# Designing a nanobody against a Sphingomonas protein

A lone cysteine, the only one in the target sequence, sits in a helix near the start of the chain, beside a patch of strands and a loop. The target is a short chain dehydrogenase-like proteobacteria domain-containing protein from Sphingomonas, possibly just one domain of it.

Target sequence: MRLILSERDDIAACVRDARARLGTDDSLVVVIRESSDSLFAARARALIAPLAIEAAPLTRINAVLSHNGARAADVEAAISYLETALSTTGQIVEIR

Starting nanobody: QVQLVESGGGLVQPGGSLRLSCAASGFTLSKYYVGWFRQDPGKEREFVAALFWSSGTTAYADSVKGRFTISRDNAKNTLYLQMNNPKPEDTAVYYCARDSDVLSIRDPEGYGYWGQGTQVTVSS

Predicted complex (target, then binder):
């Protein structure tokens, strides 16, 4: 499951709601696109690990932070890696 | 056979009110992210409002916050948009939408099923 967030979204509320749709042993990849709001990116980075702790062990939660100029293929590769990395949770992969 | 059918569009005066309905069939509204978008001719679809399936959390575009309210009636499997104090810039075709496997609350690309739209015209 992939969740794409913008700077106007409540990150914790959106992640918890998306998680409630997932089944046992599913994973969630939160895709965070670069924005002009530097506080949004900082909040996203700070929230992923605590949200992953709340979801463990039933659900893995990881994130991809996509910066301006990032190639779509690199972003897709990071998302696919995190979806299949069964031992990985609470991690953020940044693509420049 | 997922279907979304909008209704309730029409002509409204500024400062009035209008309620749009979206009758859903082939799926249960409360199990999906559902929302309203709008589109002017020749432009991209614009996010208006979304309703989260489990928490009942709502999201709104800044341009409609405090004026529009999204809601659902699970017994009727129907999504609503209450449009209070509409402005001429709210004139558009309004679309109801349901999420896809990719969740993007505010981006049309996160929605895989769309209605045919209902016209709302706010007199100038």
């Amino acid at each position: 499951m992939r969740l794409i967030l913008s700077e106007r979204d409540d990150i914790a509320a959106c992640v918890r709601d998306a998680r409630a749709r997932l089944g046992t042993d599913d994973s969630l990849v939160v895709v965070i696109r670069e924005s002009s709001d530097s506080l949004f990116a900082a909040r996203a980075r700070a929230l992923i690990a605590p949200l992953a702790i709340e979801a463990a062990p039933l659900t893995r939660i990881n994130a991809v932070l996509s910066h301006n100029g990032a190639r779509a293929a690199d972003v897709e590769a990071a998302i696919s890696y995190l979806e299949t990395a069964l031992s990985t949770t609470g991690q953020i992969v940044e693509i420049r | 056979q997922v279907q979304l059918v909008e209704s309730g569009g029409g002509l409204v005066q500024p400062g009035g009110s209008l309620r749009l309905s979206c009758a859903a069939s082939g799926f249960t509204l409360s199990k999906y992210y559902v929302g309203w978008f709008r589109q002017d001719p020749g432009k991209e679809r614009e996010f208006v409002a979304a309703l989260f399936w489990s928490s009942g959390t709502t999201a709104y575009a800044d341009s409609v916050k405090g004026r529009f309210t999204i809601s659902r009636d699970n017994a009727k499997n129907t999504l609503y948009l209450q449009m209070n104090n509409p402005k001429p810039e709210d004139t558009a075709v309004y679309y109801c939408a349901r999420d896809s496997d990719v969740l993007s609350i505010r981006d049309p690309e996160g929605y895989g099923y769309w209605g045919q739209g209902t016209q709302v015209t706010v007199s100038s």

Every structure and outcome here is computed by a structural model, so the effects are plausible but untested by experiment. Residues are numbered sequentially along each chain, not by an antibody scheme. Swaps are always in the binder, whose variable loops are CDR1, CDR2 and CDR3. Each trial modifies the running best, initially the starting design, which the model cannot place reliably on the target.

## Trial 1: S54→Y/D99→E

It seems that S54→Y/D99→E, when placed in the running best, is inconsequential for predicted binding. A small CDR2 hydroxyl gives way to an aromatic ring, and a CDR3 acid grows by one carbon. The binder's position remains uncertain, and neither swap is kept.

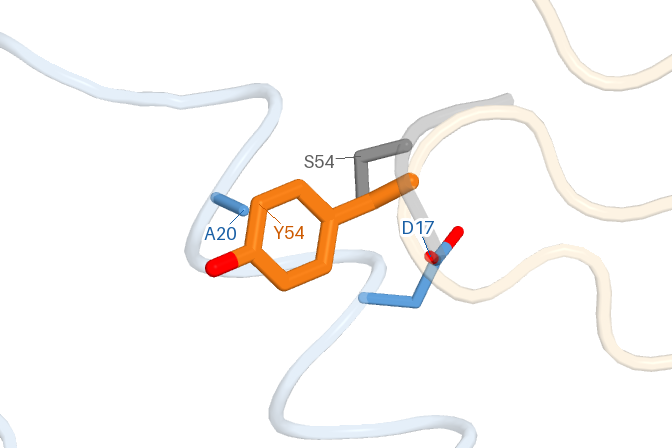
S54→Y near target D17 and A20, with the old side chain gray, the new one orange and target residues blue. Only one of the repeated predictions is pictured each time, with dashes for its possible hydrogen bonds; the text counts only contacts that most of the models share.

## Trial 2: D101→Y/L103→W

In our computational screen, D101→Y/L103→W is predicted to weaken binding. Both swaps put large rings into CDR3, and one also removes a negative charge. With no dependable pose before or after, contacts cannot explain the loss or assign it to either swap.

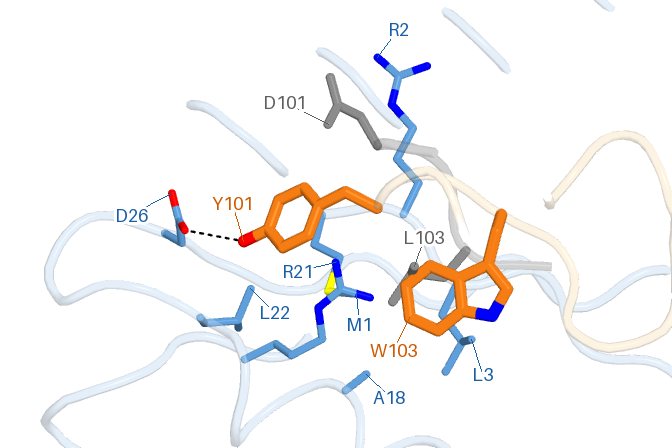
D101→Y/L103→W with target M1, R2, L3, A18, R21, L22 and D26.

## Trial 3: D101→G

Binding is modelled for D101→G, which neither helps nor hurts. Removing this CDR3 side chain leaves a glycine that only grazes target M1, R2 and R21. Such faint contact apparently adds little, and the starting design remains the running best.

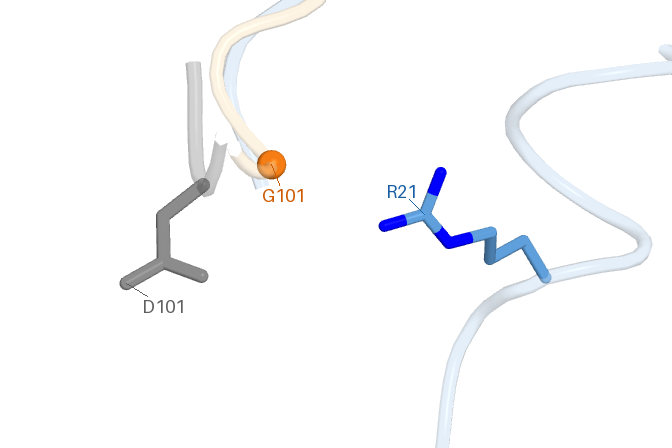
D101→G beside target R21.

## Trial 4: L103→F/S104→F

The L103→F/S104→F mutant is expected to bind less avidly than the running best. Adjacent phenylalanines make CDR3 bulkier and more hydrophobic, yet no clear binding mode emerges. Hydrophobic surface generally helps only where it fits, though there are no contacts here to show what goes amiss.

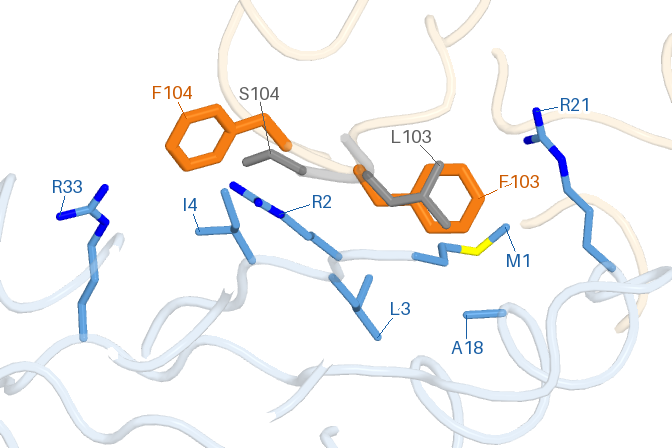
L103→F/S104→F with target M1 through I4, A18, R21 and R33.

## Trial 5: F52→D

In simulations of the complex, the F52→D variant is predicted to bind less favorably than the running best. A nonpolar CDR2 ring becomes a short acid, which is costly to bury. That may matter, but neither design docks reliably enough to tell.

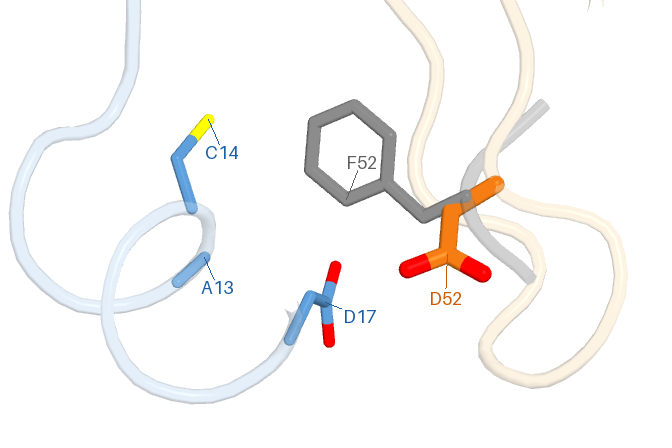
F52→D near target A13, C14 and D17.

## Trial 6: S100→Q

According to the prediction, S100→Q makes the binder no better or worse at holding the target. Glutamine gives this CDR3 position a longer polar reach, but the pose stays unresolved and serine is retained.

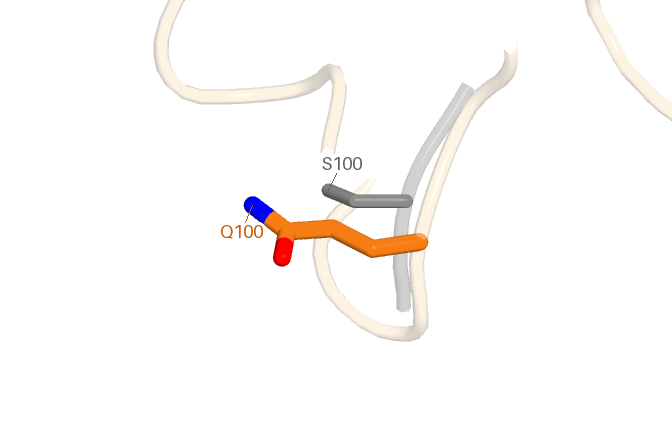
S100→Q, with no target residue close enough to draw.

## Trial 7: S55→N/V102→Y

It seems that S55→N/V102→Y is favorable to predicted binding. The binder now takes up a defined position. In CDR3, Y102 lies against target strand residues R2 and I4 and hydrogen-bonds to R2, while N55 in CDR2 finds no lasting partner.

Tyrosine offers a broad face and a polar tip, both of which valine lacks, so it suits this mixed surface. The contacts point toward Y102, but the swaps are not tested separately. Both enter the running best.

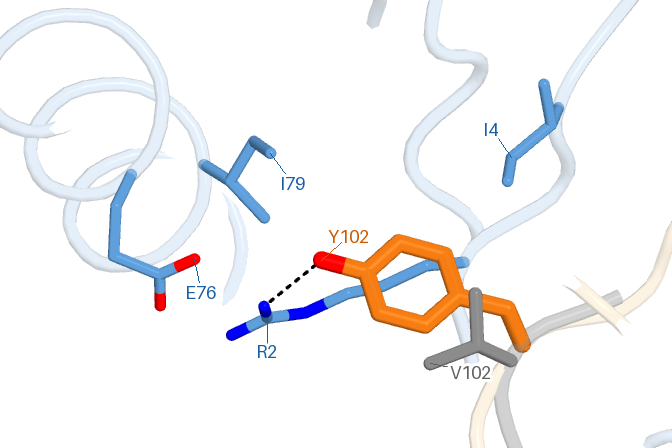
V102→Y with target R2, I4, E76 and I79.

## Trial 8: L103→I

In our computational screen, L103→I is predicted to strengthen binding greatly. The leucine in CDR3 rests against target M1, L3, A18 and R21, and its backbone hydrogen-bonds to the backbone of R2 and I4. Isoleucine keeps all of this except the R21 contact.

The neighbors shift too. Binder Y102 loses its hydrogen bond to R2 but reaches target I79, and binder S104 settles against target I4, hydrogen-bonding to its backbone. In CDR1, Y32 stops leaning on target R21 and Y33 stops leaning on D17.

Isoleucine branches at its first side-chain carbon and favors an extended backbone, so it plausibly steadies CDR3 alongside the target strand. The earlier losses involving tryptophan and phenylalanine here are compatible with that idea, though each came with another swap. I103 is carried forward.

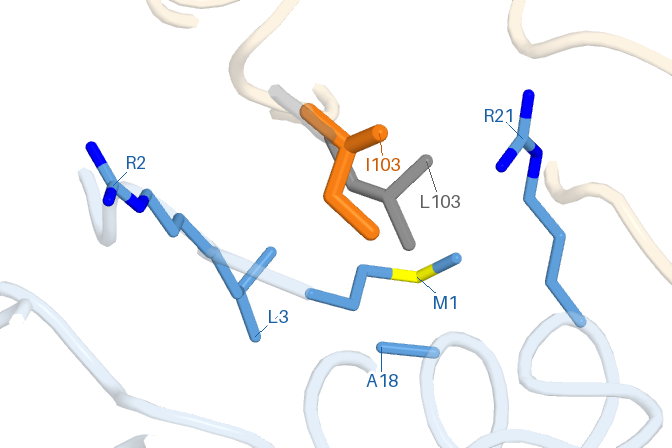
L103→I with target M1, R2, L3, A18 and R21.

## Trial 9: Y33→R

Binding is modelled for Y33→R, which hurts it severely. Binder Y33 reaches from CDR1 to the target helix, hydrogen-bonding to D17 and the backbone of A18 while resting against R21. With arginine, the model can no longer place the binder. Arginine could in principle pair with D17, but it gives up the ring and brings positive charge close to R21.

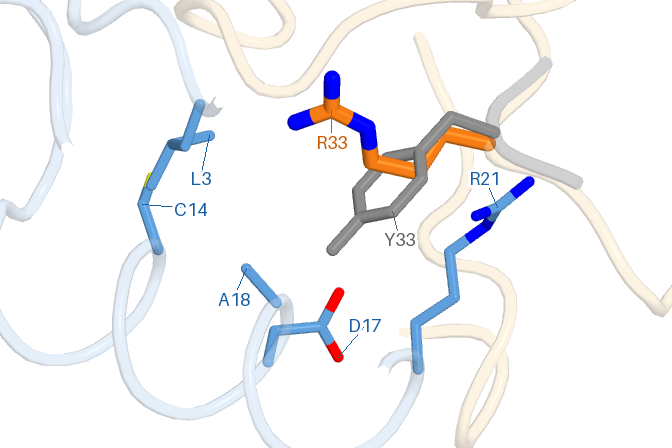
Y33→R laid onto the earlier design's pose, with target L3, C14, D17, A18 and R21.

## Trial 10: K31→M/Y33→R

The K31→M/Y33→R mutant is expected to bind far less avidly than the running best. Binder K31 only brushes target R21, and methionine removes one positive charge from CDR1. The pose dissolves anyway. Y33→R alone already does this, so we learn only that M31 does not rescue it.

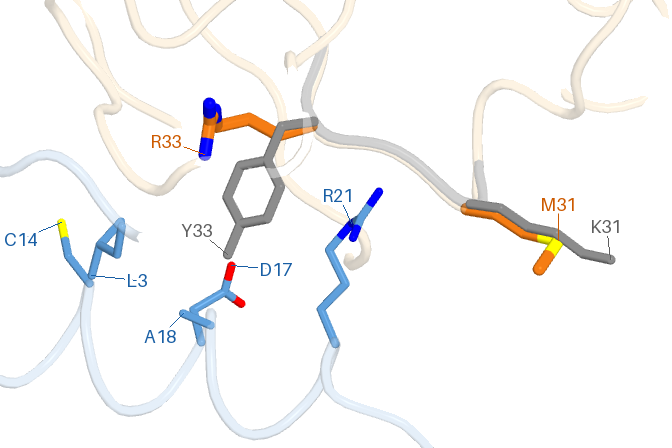
K31→M/Y33→R laid onto the earlier design's pose, with target L3, C14, D17, A18 and R21.

## Trial 11: S104→Q

In simulations of the complex, the S104→Q variant is predicted to bind far less favorably than the running best. Serine sits against target I4 and hydrogen-bonds to its backbone, whereas glutamine leaves no reliable pose. A short hydroxyl probably suits this close approach of the chains, where a longer side chain would overshoot. The earlier loss involving F104 is consistent with limited room.

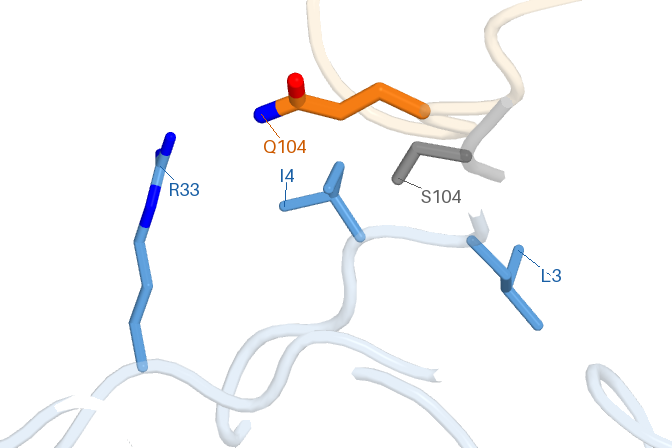
S104→Q with target L3, I4 and R33.

## Trial 12: Y33→K

According to the prediction, Y33→K makes the binder much worse at holding the target. As with arginine, tyrosine's contacts with target D17, A18 and R21 give way to an uncertain pose. A flexible, positive side chain seems a poor substitute for a rigid ring, even with an acid nearby.

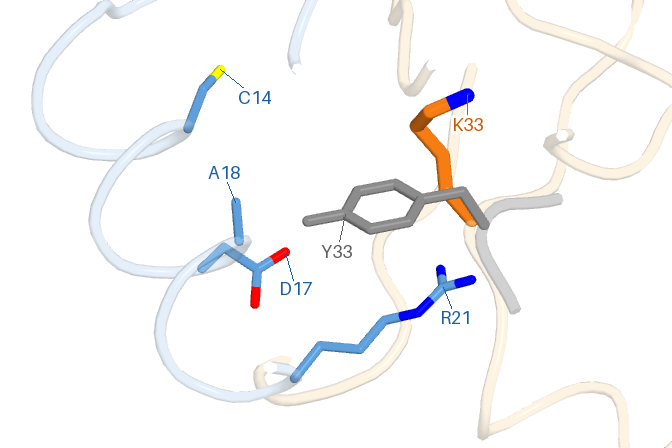
Y33→K with target C14, D17, A18 and R21.

## Trial 13: Y32→N/Y102→W

It seems that Y32→N/Y102→W is strongly unfavorable to predicted binding. Binder position 32 skims target R21 either way. In the running best, Y102 covers target R2, I4 and I79 and hydrogen-bonds to E76, but tryptophan keeps only the R2 contact.

The interface also rearranges along the target helix. Binder K31 moves against A20 and R21. Binder Y33 gains packing with D17 but loses it with R21, along with its bond to the A18 backbone, and binder F52 leaves C14. Tryptophan's different shape and missing hydroxyl are a plausible cause, although N32 could also disturb CDR1.

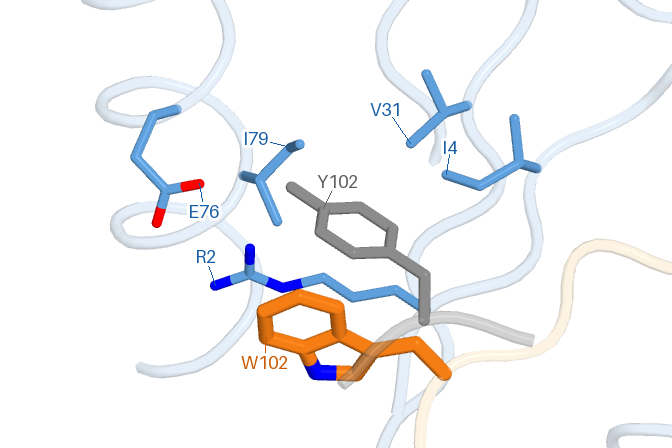
Y102→W with target R2, I4, V31, E76 and I79.

## Trial 14: R106→K

In our computational screen, R106→K is predicted to weaken binding sharply. Binder R106, in CDR3, lies along target R8 and forms a salt bridge with D9, both in a loop. Lysine preserves the charge, yet the pose is lost. Arginine's longer reach and flat guanidinium group probably let it stack and pair at once.

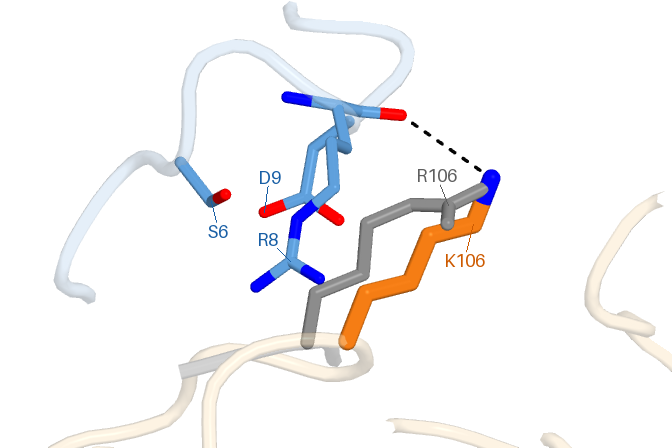
R106→K with target S6, R8 and D9.

## Trial 15: Y33→H

Binding is modelled for Y33→H, which hurts it badly. Histidine retains a ring and can form hydrogen bonds, but the binder again has no settled position. It may be too short to reach target D17 and the A18 backbone while covering R21. Taken with arginine and lysine, this suggests a need for tyrosine's particular combination of length, ring and hydroxyl.

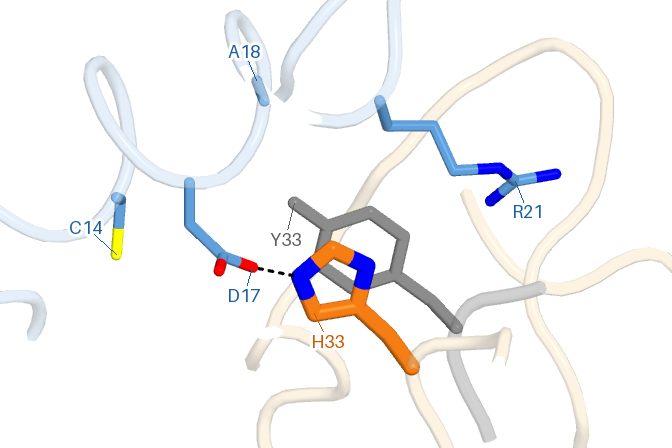
Y33→H with target C14, D17, A18 and R21.

## Trial 16: F52→M

The F52→M mutant is expected to bind far less avidly than the running best. Binder F52 covers A13, C14 and D17 on the target helix, and with methionine the docking becomes uncertain. Since both aspartate and the hydrophobic methionine fare worse, the patch around the cysteine seems to favor a broad, rigid ring.

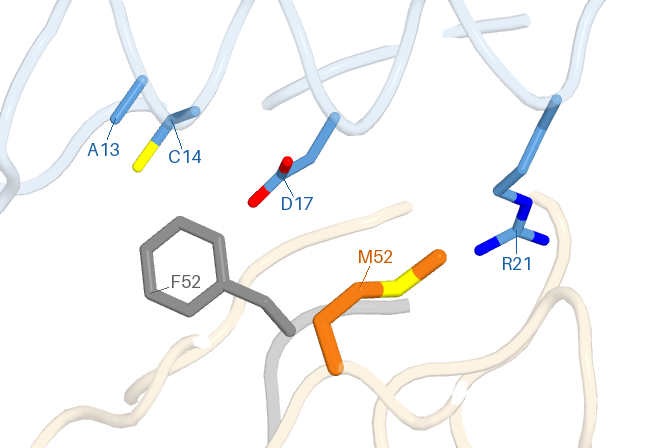
F52→M with target A13, C14, D17 and R21.

## Trial 17: S100→G

In simulations of the complex, the S100→G variant is predicted to bind more favorably than the running best. Neither residue makes lasting contact with the target, so contacts do not explain the gain. Glycine allows backbone angles that serine and the earlier glutamine disfavor, which might help CDR3 present residues 102 to 104. G100 joins the running best.

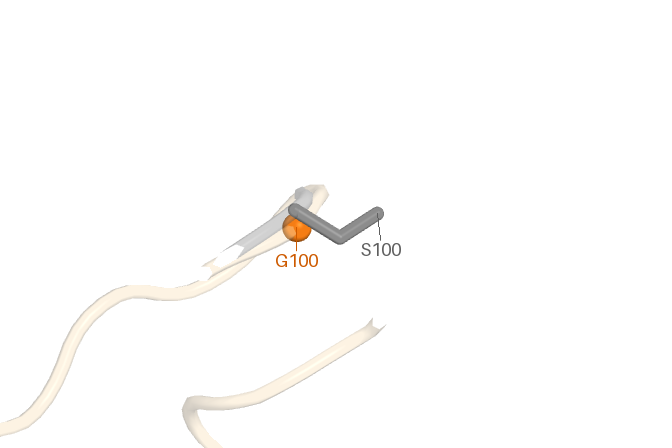
S100→G, with no target residue near enough to be shown.

## Trial 18: T57→N/G110→S

According to the prediction, T57→N/G110→S makes the binder much worse at holding the target. In CDR2, T57 has no steady partner and N57 just brushes target D17. In CDR3, position 110 grazes target I4 before and after. The losses lie elsewhere: binder S104 and D107 no longer nestle against I4, and binder F52 slips off A13. This suggests a shift in the loops, which this trial alone cannot attribute to either swap.

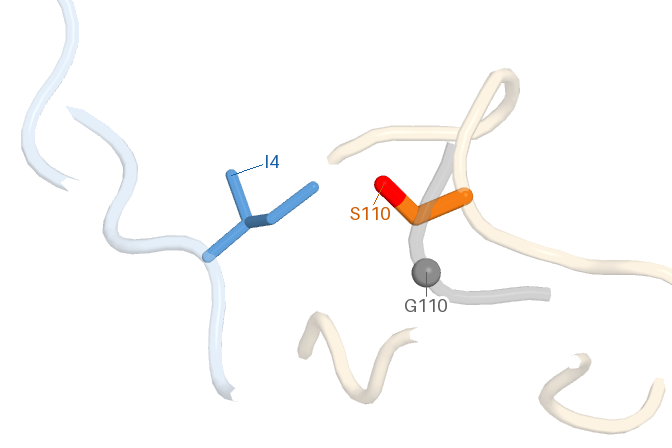
G110→S beside target I4.

## Trial 19: T57→N

It seems that T57→N alone is inconsequential for predicted binding. Neither side chain engages the target steadily, and binder F52 again loses A13, evidently at little cost. The previous drop therefore probably comes from G110→S, alone or in combination, perhaps because serine distorts CDR3 near target I4. T57 stays.

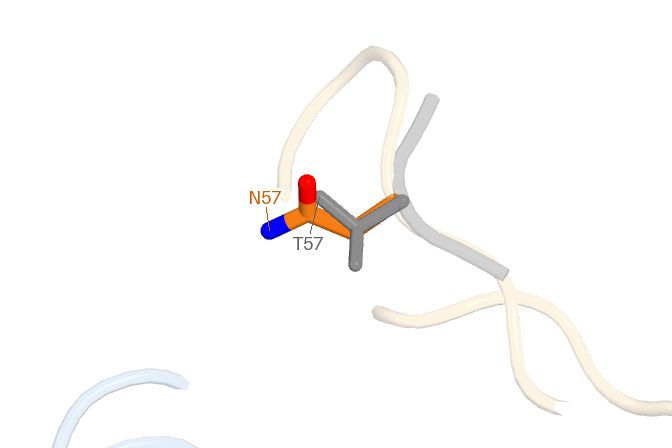
T57→N, with no target residue within drawing range.

## What the target wants from a binder

The best design overall comes from trial 17 and carries S55→N/S100→G/V102→Y/L103→I. It has a well-defined modelled interface and is predicted to bind far better than the start.

Final sequence: QVQLVESGGGLVQPGGSLRLSCAASGFTLSKYYVGWFRQDPGKEREFVAALFWSNGTTAYADSVKGRFTISRDNAKNTLYLQMNNPKPEDTAVYYCARDGDYISIRDPEGYGYWGQGTQVTVSS

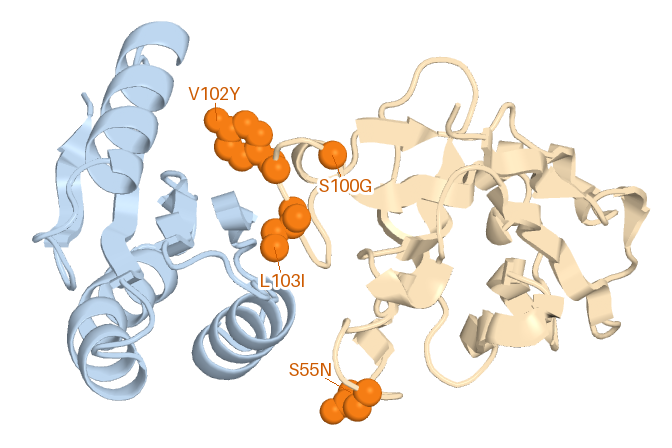
The whole final complex, with the target pale blue, the binder pale orange and side chains that differ from the start as orange spheres.

Along the target's first strand, the predictions favor a closely fitted CDR3. Binder position 102 suits tyrosine, spanning target R2, I4 and I79 and bonding to E76. Position 103 suits isoleucine, filling the space by target M1, L3 and A18 while pairing backbone to backbone. Position 104 suits a small serine against I4. Glycine is favored at 100 and probably at 110, perhaps for loop shape.

On the target helix, the predictions favor two aromatic binder residues: F52 over A13, C14 and D17, and Y33 among D17, A18 and R21. Binder K31, W53 and S54 add hydrogen bonds to this helix, and I105 also touches C14.

Around this core lie complementary charges. Binder R106 pairs with target D9, where the predictions favor arginine over lysine. Binder D62, in the framework, pairs with target R8, D99 with R21, and both D107 and E109 with R33, though no trial isolates these pairs.

The predictions disfavor replacing Y33 or F52, lengthening position 104, and the combinations that load CDR3 with larger rings at 101 to 104 beyond the tyrosine at 102. Against this target, keeping a residue's charge or hydrophobicity appears insufficient unless its shape also fits.